A phenylalanine on a β-strand sat at the centre of the site, with helices nearby. It belonged to the target, prefoldin subunit beta from a Thorarchaeota archaeon, which was paired with an 84-residue minibinder.

Target: MAQRLPPALEQEIQRFEALRREHETYQMMLQTLQNELSELKDTLEELGKQPDSTVTFKTIGQIMFRTEKAKLTEEMQDREKSIELRLGTLSKKREAVEAKLKELQAKIQIELGKANPRLQ

Starting binder: SVKIQPLGPGVTVVNVPEDEEDEDDFSDEEIEENVEAILELLPGVTREELEEAVEKYKSQGYSGKEVVRLVAEEAVIRNFANSQ

In silico complex, binder last:
Amino acid sequence: MAQRLPPALEQEIQRFEALRREHETYQMMLQTLQNELSELKDTLEELGKQPDSTVTFKTIGQIMFRTEKAKLTEEMQDREKSIELRLGTLSKKREAVEAKLKELQAKIQIELGKANPRLQ
Amino acid sequence: SVKIQPLGPGVTVVNVPEDEEDEDDFSDEEIEENVEAILELLPGVTREELEEAVEKYKSQGYSGKEVVRLVAEEAVIRNFANSQ
Repeated sequence: MAQRLPPALEQEIQRFEALRREHETYQMMLQTLQNELSELKDTLEELGKQPDSTVTFKTIGQIMFRTEKAKLTEEMQDREKSIELRLGTLSKKREAVEAKLKELQAKIQIELGKANPRLQ
Repeated sequence: SVKIQPLGPGVTVVNVPEDEEDEDDFSDEEIEENVEAILELLPGVTREELEEAVEKYKSQGYSGKEVVRLVAEEAVIRNFANSQ
């Protein structure tokens, strides 16, 4: 059990831990979207190799639909754009949390040195 | 023979080869060869289901190549439904 830390410093450490969890959430969300984008790009490449008259099926939930190659290609390209925009937005949010983490970590290290020199 | 290929998550394509010098329609023998190919590719469908579909589309006047295409399309949907 950590002893003799000022209550304000303990709250800063708790805030740091919360920000770390938020950062991990953004990292997981970015990884999921990057994987989805990679799969989408691979699927688009394979679809482009098919004849224009190819009978194509897509799934939506538990339902499978017959569709045309051209329509499916356009839908997937639109989704690709959407994922790229979401990646940009989330990456900026992750950067903001990273900046806050760096600032808070430096503050906590200074305050730990003042409050409890034995921990040095 | 007919090709059924998953290209990615939630995307499947069906092609009936029609290239080159094969301008003739499928014979009954060729239809059955493609039924066998579909059975090998799609474990969620039965021979009885495919043969019923073959007779249905034949009775509607479709060519042998169209029969195979329509049977394959139906099989893809049925196989997906049975996997849920």

All structures and binding outcomes here were computed, and none was measured.

In the starting model, which was the first baseline, the backbone of the binder's Gly10, Thr12 and Val14 formed hydrogen bonds with that of the target's Thr59, Phe57 and Val55, respectively. The binder's third helix lay across the target's Phe57 and Met64.

## Design 1: Glu73

The predicted outcome of valine in place of the binder's Glu73 was no real change in binding. From the third helix, glutamate had rested on the target's Val55 and Phe57 and formed a salt bridge with Arg66. Valine kept only the packing, while new contacts appeared at the binder's Asn15 and Arg69. Either the bridge contributed little or these offset its loss. Glu73 stayed.

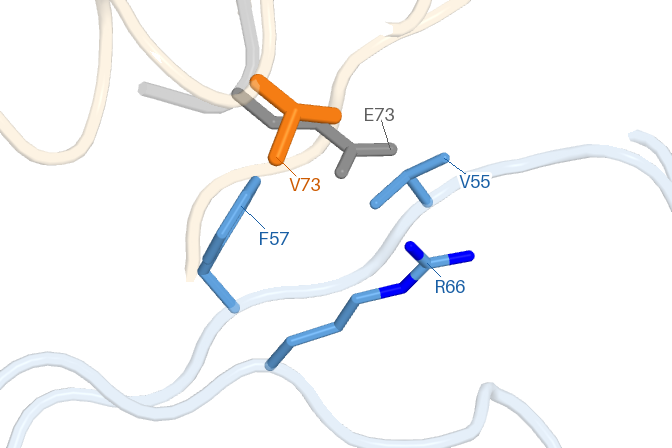
Valine (orange) in place of Glu73 (gray), with the target's Val55, Phe57 and Arg66 in blue. Only one of the repeated predictions is pictured each time, with dashes for its possible hydrogen bonds; the description keeps to bonds found in a majority of the models.

## Design 2: Val13

With phenylalanine in place of the binder's Val13, much of the predicted affinity was lost. This valine, on the second strand, had fitted against the target's Gln50, Thr54 and Thr56. The variant could not be placed reliably on the target, perhaps because the ring was too large for the space.

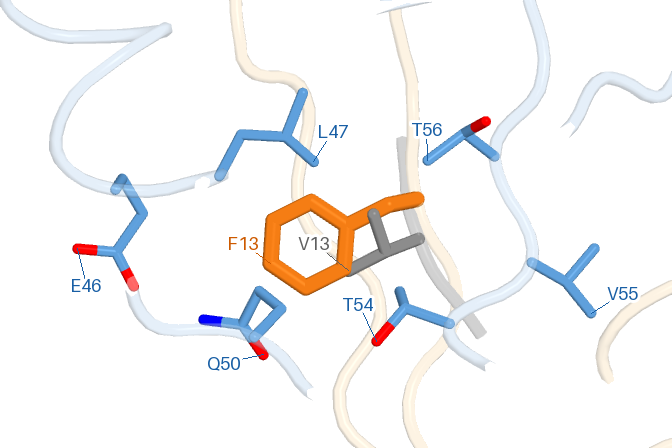
Phenylalanine in place of Val13, near the target's Leu47, Gln50, Thr54 and Thr56.

## Design 3: Thr12

Alanine in place of the binder's Thr12 was modelled as strongly affinity-reducing. Threonine had paired through its backbone with the target's Phe57. Alanine could in principle do the same, yet no dependable complex emerged. Side chains branched at the β-carbon favor strands, so losing the branch may have undermined the pairing.

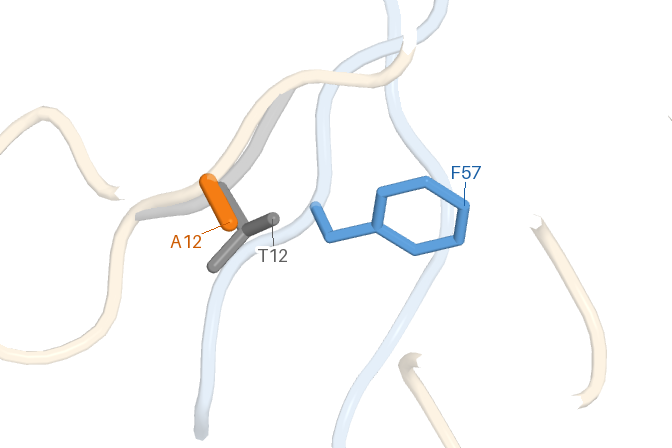
Alanine in place of Thr12, beside the target's Phe57.

## Design 4: Pro9

The outcome of methionine in place of the binder's Pro9 was a predicted gain in binding. From its loop, proline had packed only against the target's Glu39. Methionine also reached Leu40 and Thr43 and made a backbone hydrogen bond with Lys58, probably helped by its longer side chain and freer backbone. Nearby, the binder's Leu7 left the target's Gln50 and gained a backbone hydrogen bond with Thr43. This design became the baseline.

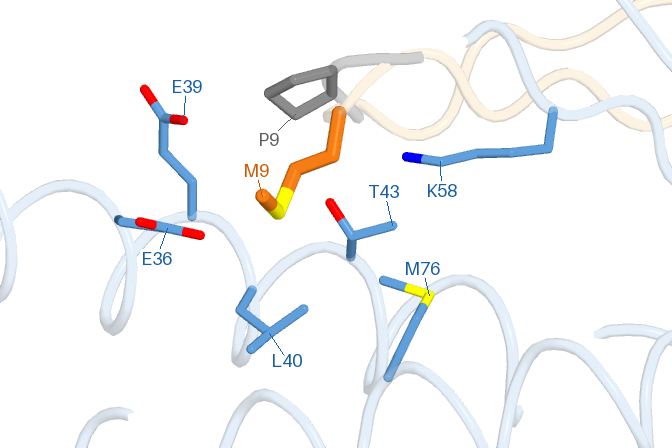
Methionine in place of Pro9, with the target's Glu39, Leu40, Thr43 and Lys58.

## Design 5: Leu7

As a result of asparagine in place of the binder's Leu7, computed affinity fell sharply. Leucine, on the first strand, had lain against the target's Glu46 and Leu47. The variant's position on the target was uncertain, and a small polar amide was presumably a poor cover for this patch of helix.

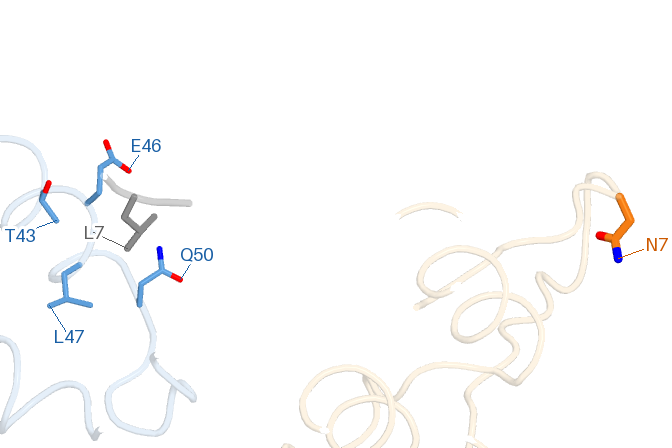
Asparagine in place of Leu7, overlaid on the baseline pose by the target's Thr43, Glu46 and Leu47.

## Design 6: Asn15

Threonine in place of the binder's Asn15 was predicted to reduce affinity. On the second strand, asparagine had formed hydrogen bonds with the target's Gln50 and Thr54. Threonine only grazed them, which suggested that its hydroxyl lacked the reach of the amide.

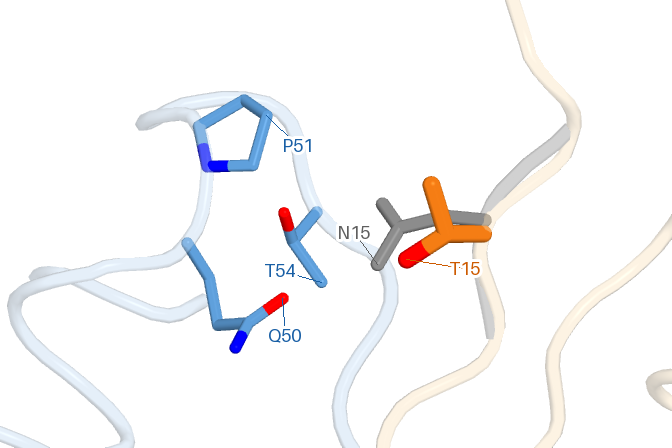
Threonine in place of Asn15, with the target's Gln50, Pro51 and Thr54.

## Design 7: Val11

The modelled outcome of alanine in place of the binder's Val11 was a loss of binding. Valine had projected from the second strand onto Thr43 and Leu72 in the target's helices. Alanine merely brushed Phe57, Leu72 and Met76, probably leaving the space underfilled. The bond between the binder's Met9 and the target's Lys58 also disappeared.

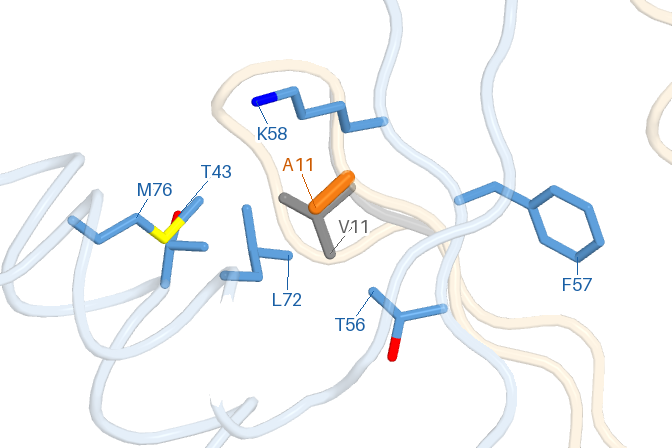
Alanine in place of Val11, among the target's Thr43, Phe57, Leu72 and Met76.

## Design 8: Val11

With leucine in place of the binder's Val11, predicted affinity was lost. Leucine met the target's Lys58, Leu72 and Met76 but left Thr43, and the binder's Met9 again lost its hydrogen bond. Since a smaller and a larger residue had both fallen short, valine's particular shape seemed to matter.

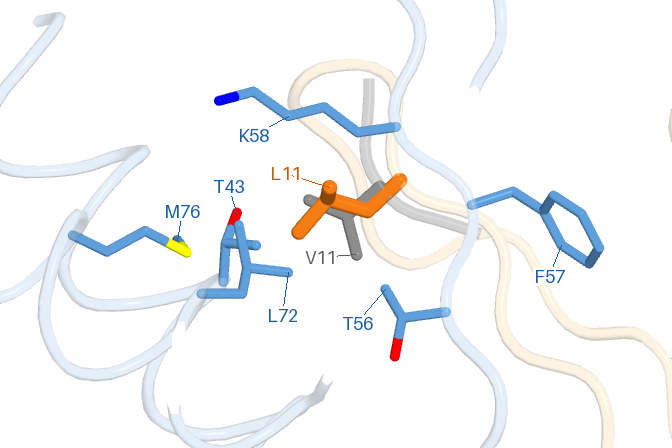
Leucine in place of Val11, among the target's Thr43, Lys58, Leu72 and Met76.

## Design 9: Phe80

Leucine in place of the binder's Phe80 was computed to be strongly affinity-reducing. The ring, on the third helix, had spanned the target's Thr59, Gln62, Ile63 and Met64, whereas leucine reached only Thr59 and Met64. A new hydrogen bond from the binder's Gln84 to the target's Gln62 apparently could not make up for the lost coverage.

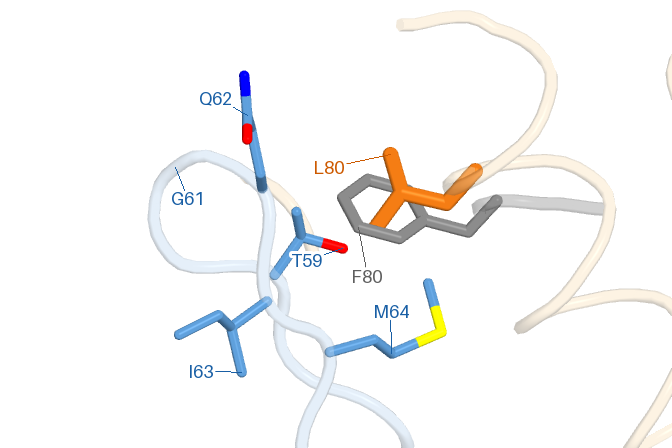
Leucine in place of Phe80, with the target's Thr59, Gln62, Ile63 and Met64.

## Design 10: Leu7

The outcome of glutamate in place of the binder's Leu7 was a large predicted loss of binding. Leucine's packing on the target's Glu46 and Leu47 gave way to an unreliable model of the complex. Repulsion from Glu46 may have contributed, but neutral asparagine had also fared badly, so lost hydrophobic contact was the likelier common cause.

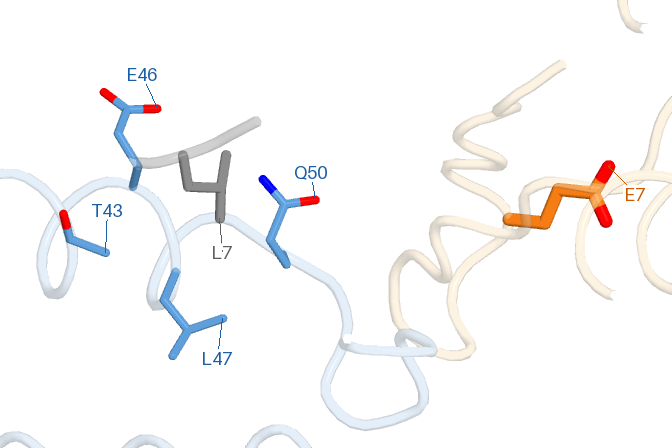
Glutamate in place of Leu7, overlaid on the baseline pose by the target's Thr43, Glu46 and Leu47.

## Design 11: Val13

As a result of leucine in place of the binder's Val13, modelled affinity declined. Leucine kept valine's contacts with the target's Gln50, Thr54 and Thr56. However, the binder's Leu7 lost the target's Leu47 and traded its hydrogen bond with Thr43 for packing. The binder's Gly8 and Met9 gained backbone bonds to the target's Thr43 and Glu39, respectively. Extra bulk seemed to disturb the fit, though less than with phenylalanine.

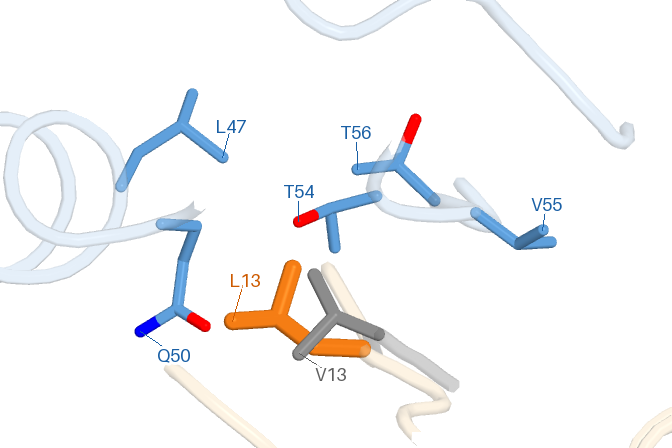
Leucine in place of Val13, near the target's Leu47, Gln50, Thr54 and Thr56.

## Design 12: Leu41

Glutamine in place of the binder's Leu41 was predicted to enhance affinity. Neither residue, on the first helix, touched the target consistently, so the contacts did not explain the gain. The swap joined Met9 in the baseline.

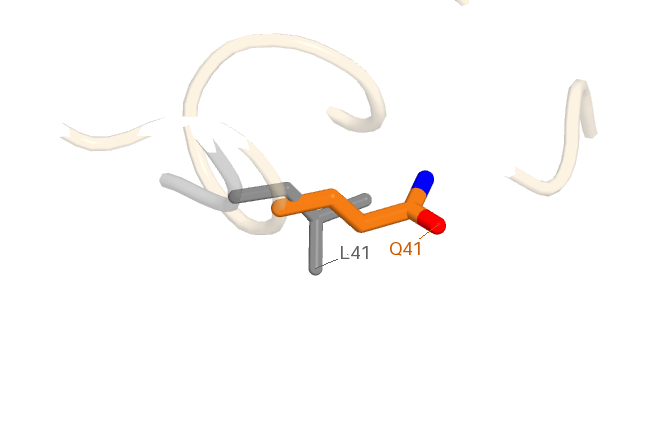
Glutamine in place of Leu41, with no target residue near enough to draw.

## Design 13: Phe80

On the new baseline, the computed outcome of leucine in place of the binder's Phe80 was a large loss of binding. Of the ring's partners on the target, leucine retained only Met64. The binder's Val76 also lost the target's Phe57, although the binder's Arg69 reached the target's Val55. The repeated loss strengthened the case for a broad aromatic side chain here.

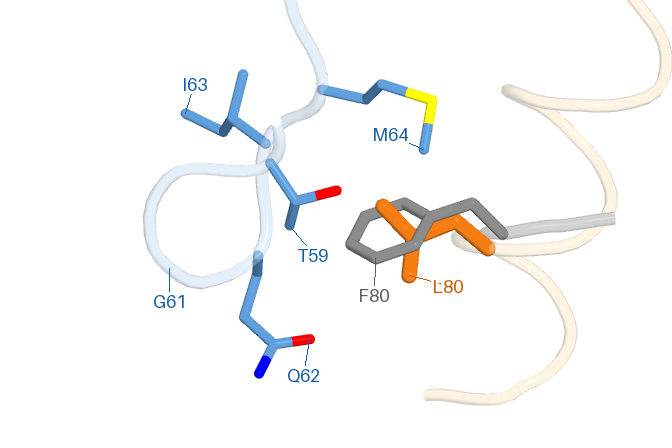
Leucine in place of Phe80, beside the target's Thr59, Gln62, Ile63 and Met64.

## Design 14: Asn15

With leucine in place of the binder's Asn15, expected affinity dropped. Leucine leaned on the target's Gln50 but gave up the hydrogen bonds to Gln50 and Thr54. Threonine had lost them too, which pointed to these bonds as the source of asparagine's advantage.

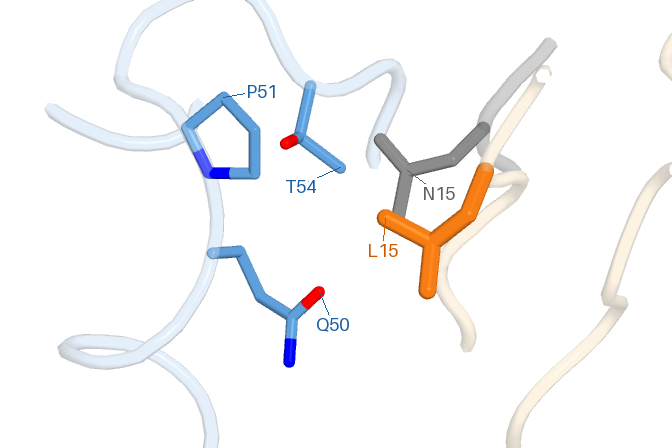
Leucine in place of Asn15, with the target's Gln50, Pro51 and Thr54.

## Design 15: Val14

Leucine in place of the binder's Val14 was modelled as affinity-enhancing. It preserved the backbone bond to the target's Val55 and the contact with Phe57, and added packing against Val55. The binder's Asn15 also reached the target's Pro51. Neighboring side chains on a strand point in opposite directions, which may explain why leucine suited this position but not 11 or 13. The swap entered the baseline.

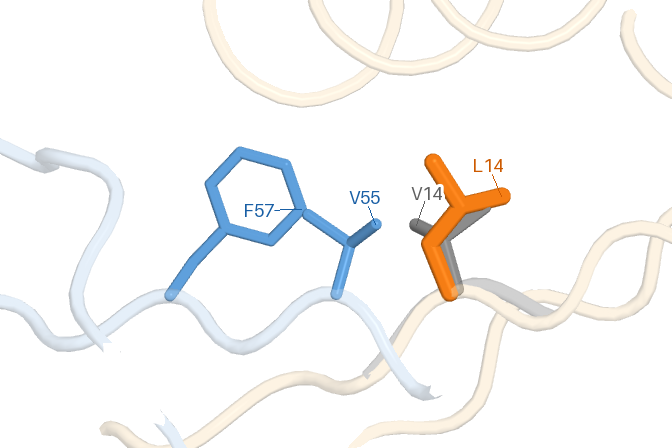
Leucine in place of Val14, beside the target's Val55 and Phe57.

## Design 16: Thr12

The predicted outcome of valine in place of the binder's Thr12 was no real change in binding. Valine maintained the backbone pairing with the target's Phe57 and added contact with Met64. Set beside the alanine result, this suggested that the branched shape mattered more than the hydroxyl. Thr12 stayed.

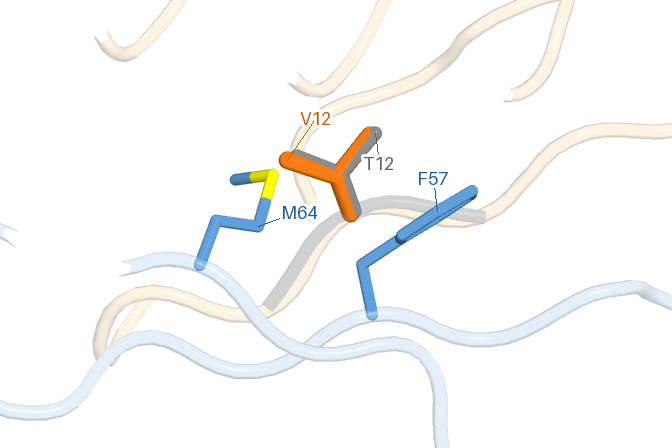
Valine in place of Thr12, beside the target's Phe57 and Met64.

## The resulting binder

The best was design 15, which carried methionine in place of Pro9, leucine in place of Val14 and glutamine in place of Leu41. It was predicted to bind far better than the starting binder, and its interface was modelled with confidence.

Final binder: SVKIQPLGMGVTVLNVPEDEEDEDDFSDEEIEENVEAILEQLPGVTREELEEAVEKYKSQGYSGKEVVRLVAEEAVIRNFANSQ

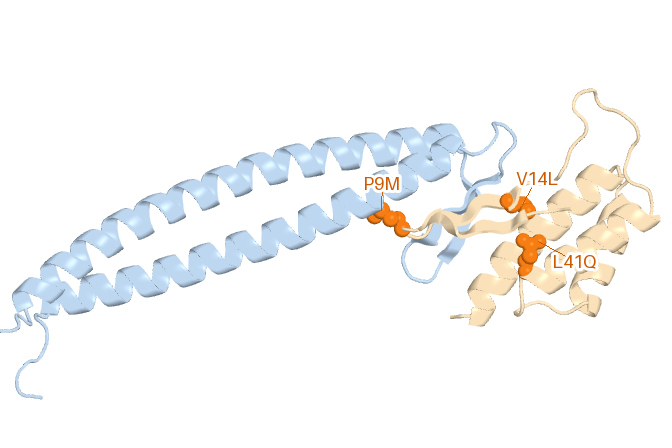
The final complex, with the target pale blue, the binder pale orange and the swapped side chains as orange spheres.

The predictions favored a binder that paired its backbone with the target's strand from Val55 to Thr59 and fitted side chains closely on both faces. On one face, binder positions 11 and 13 did best with valine. On the other, position 12 accepted β-branched threonine or valine, and position 14 preferred leucine against the target's Val55 and Phe57. The binder's hydrophobic Leu7 and Met9 covered the adjacent target helix, while the amide of its Asn15 suited the target's Gln50 and Thr54.

On the binder's third helix, the models favored aromatic Phe80 and tolerated the loss of Glu73's charge. Its Val76 and Ile77 covered the target's Phe57 but were never varied. Away from the interface, glutamine was favored at binder position 41 for reasons left unexplained. The choices to avoid in the binder were polar or acidic residues at 7, a smaller or larger residue at 11, alanine at 12, added bulk at 13, loss of hydrogen bonding at 15 and leucine at 80.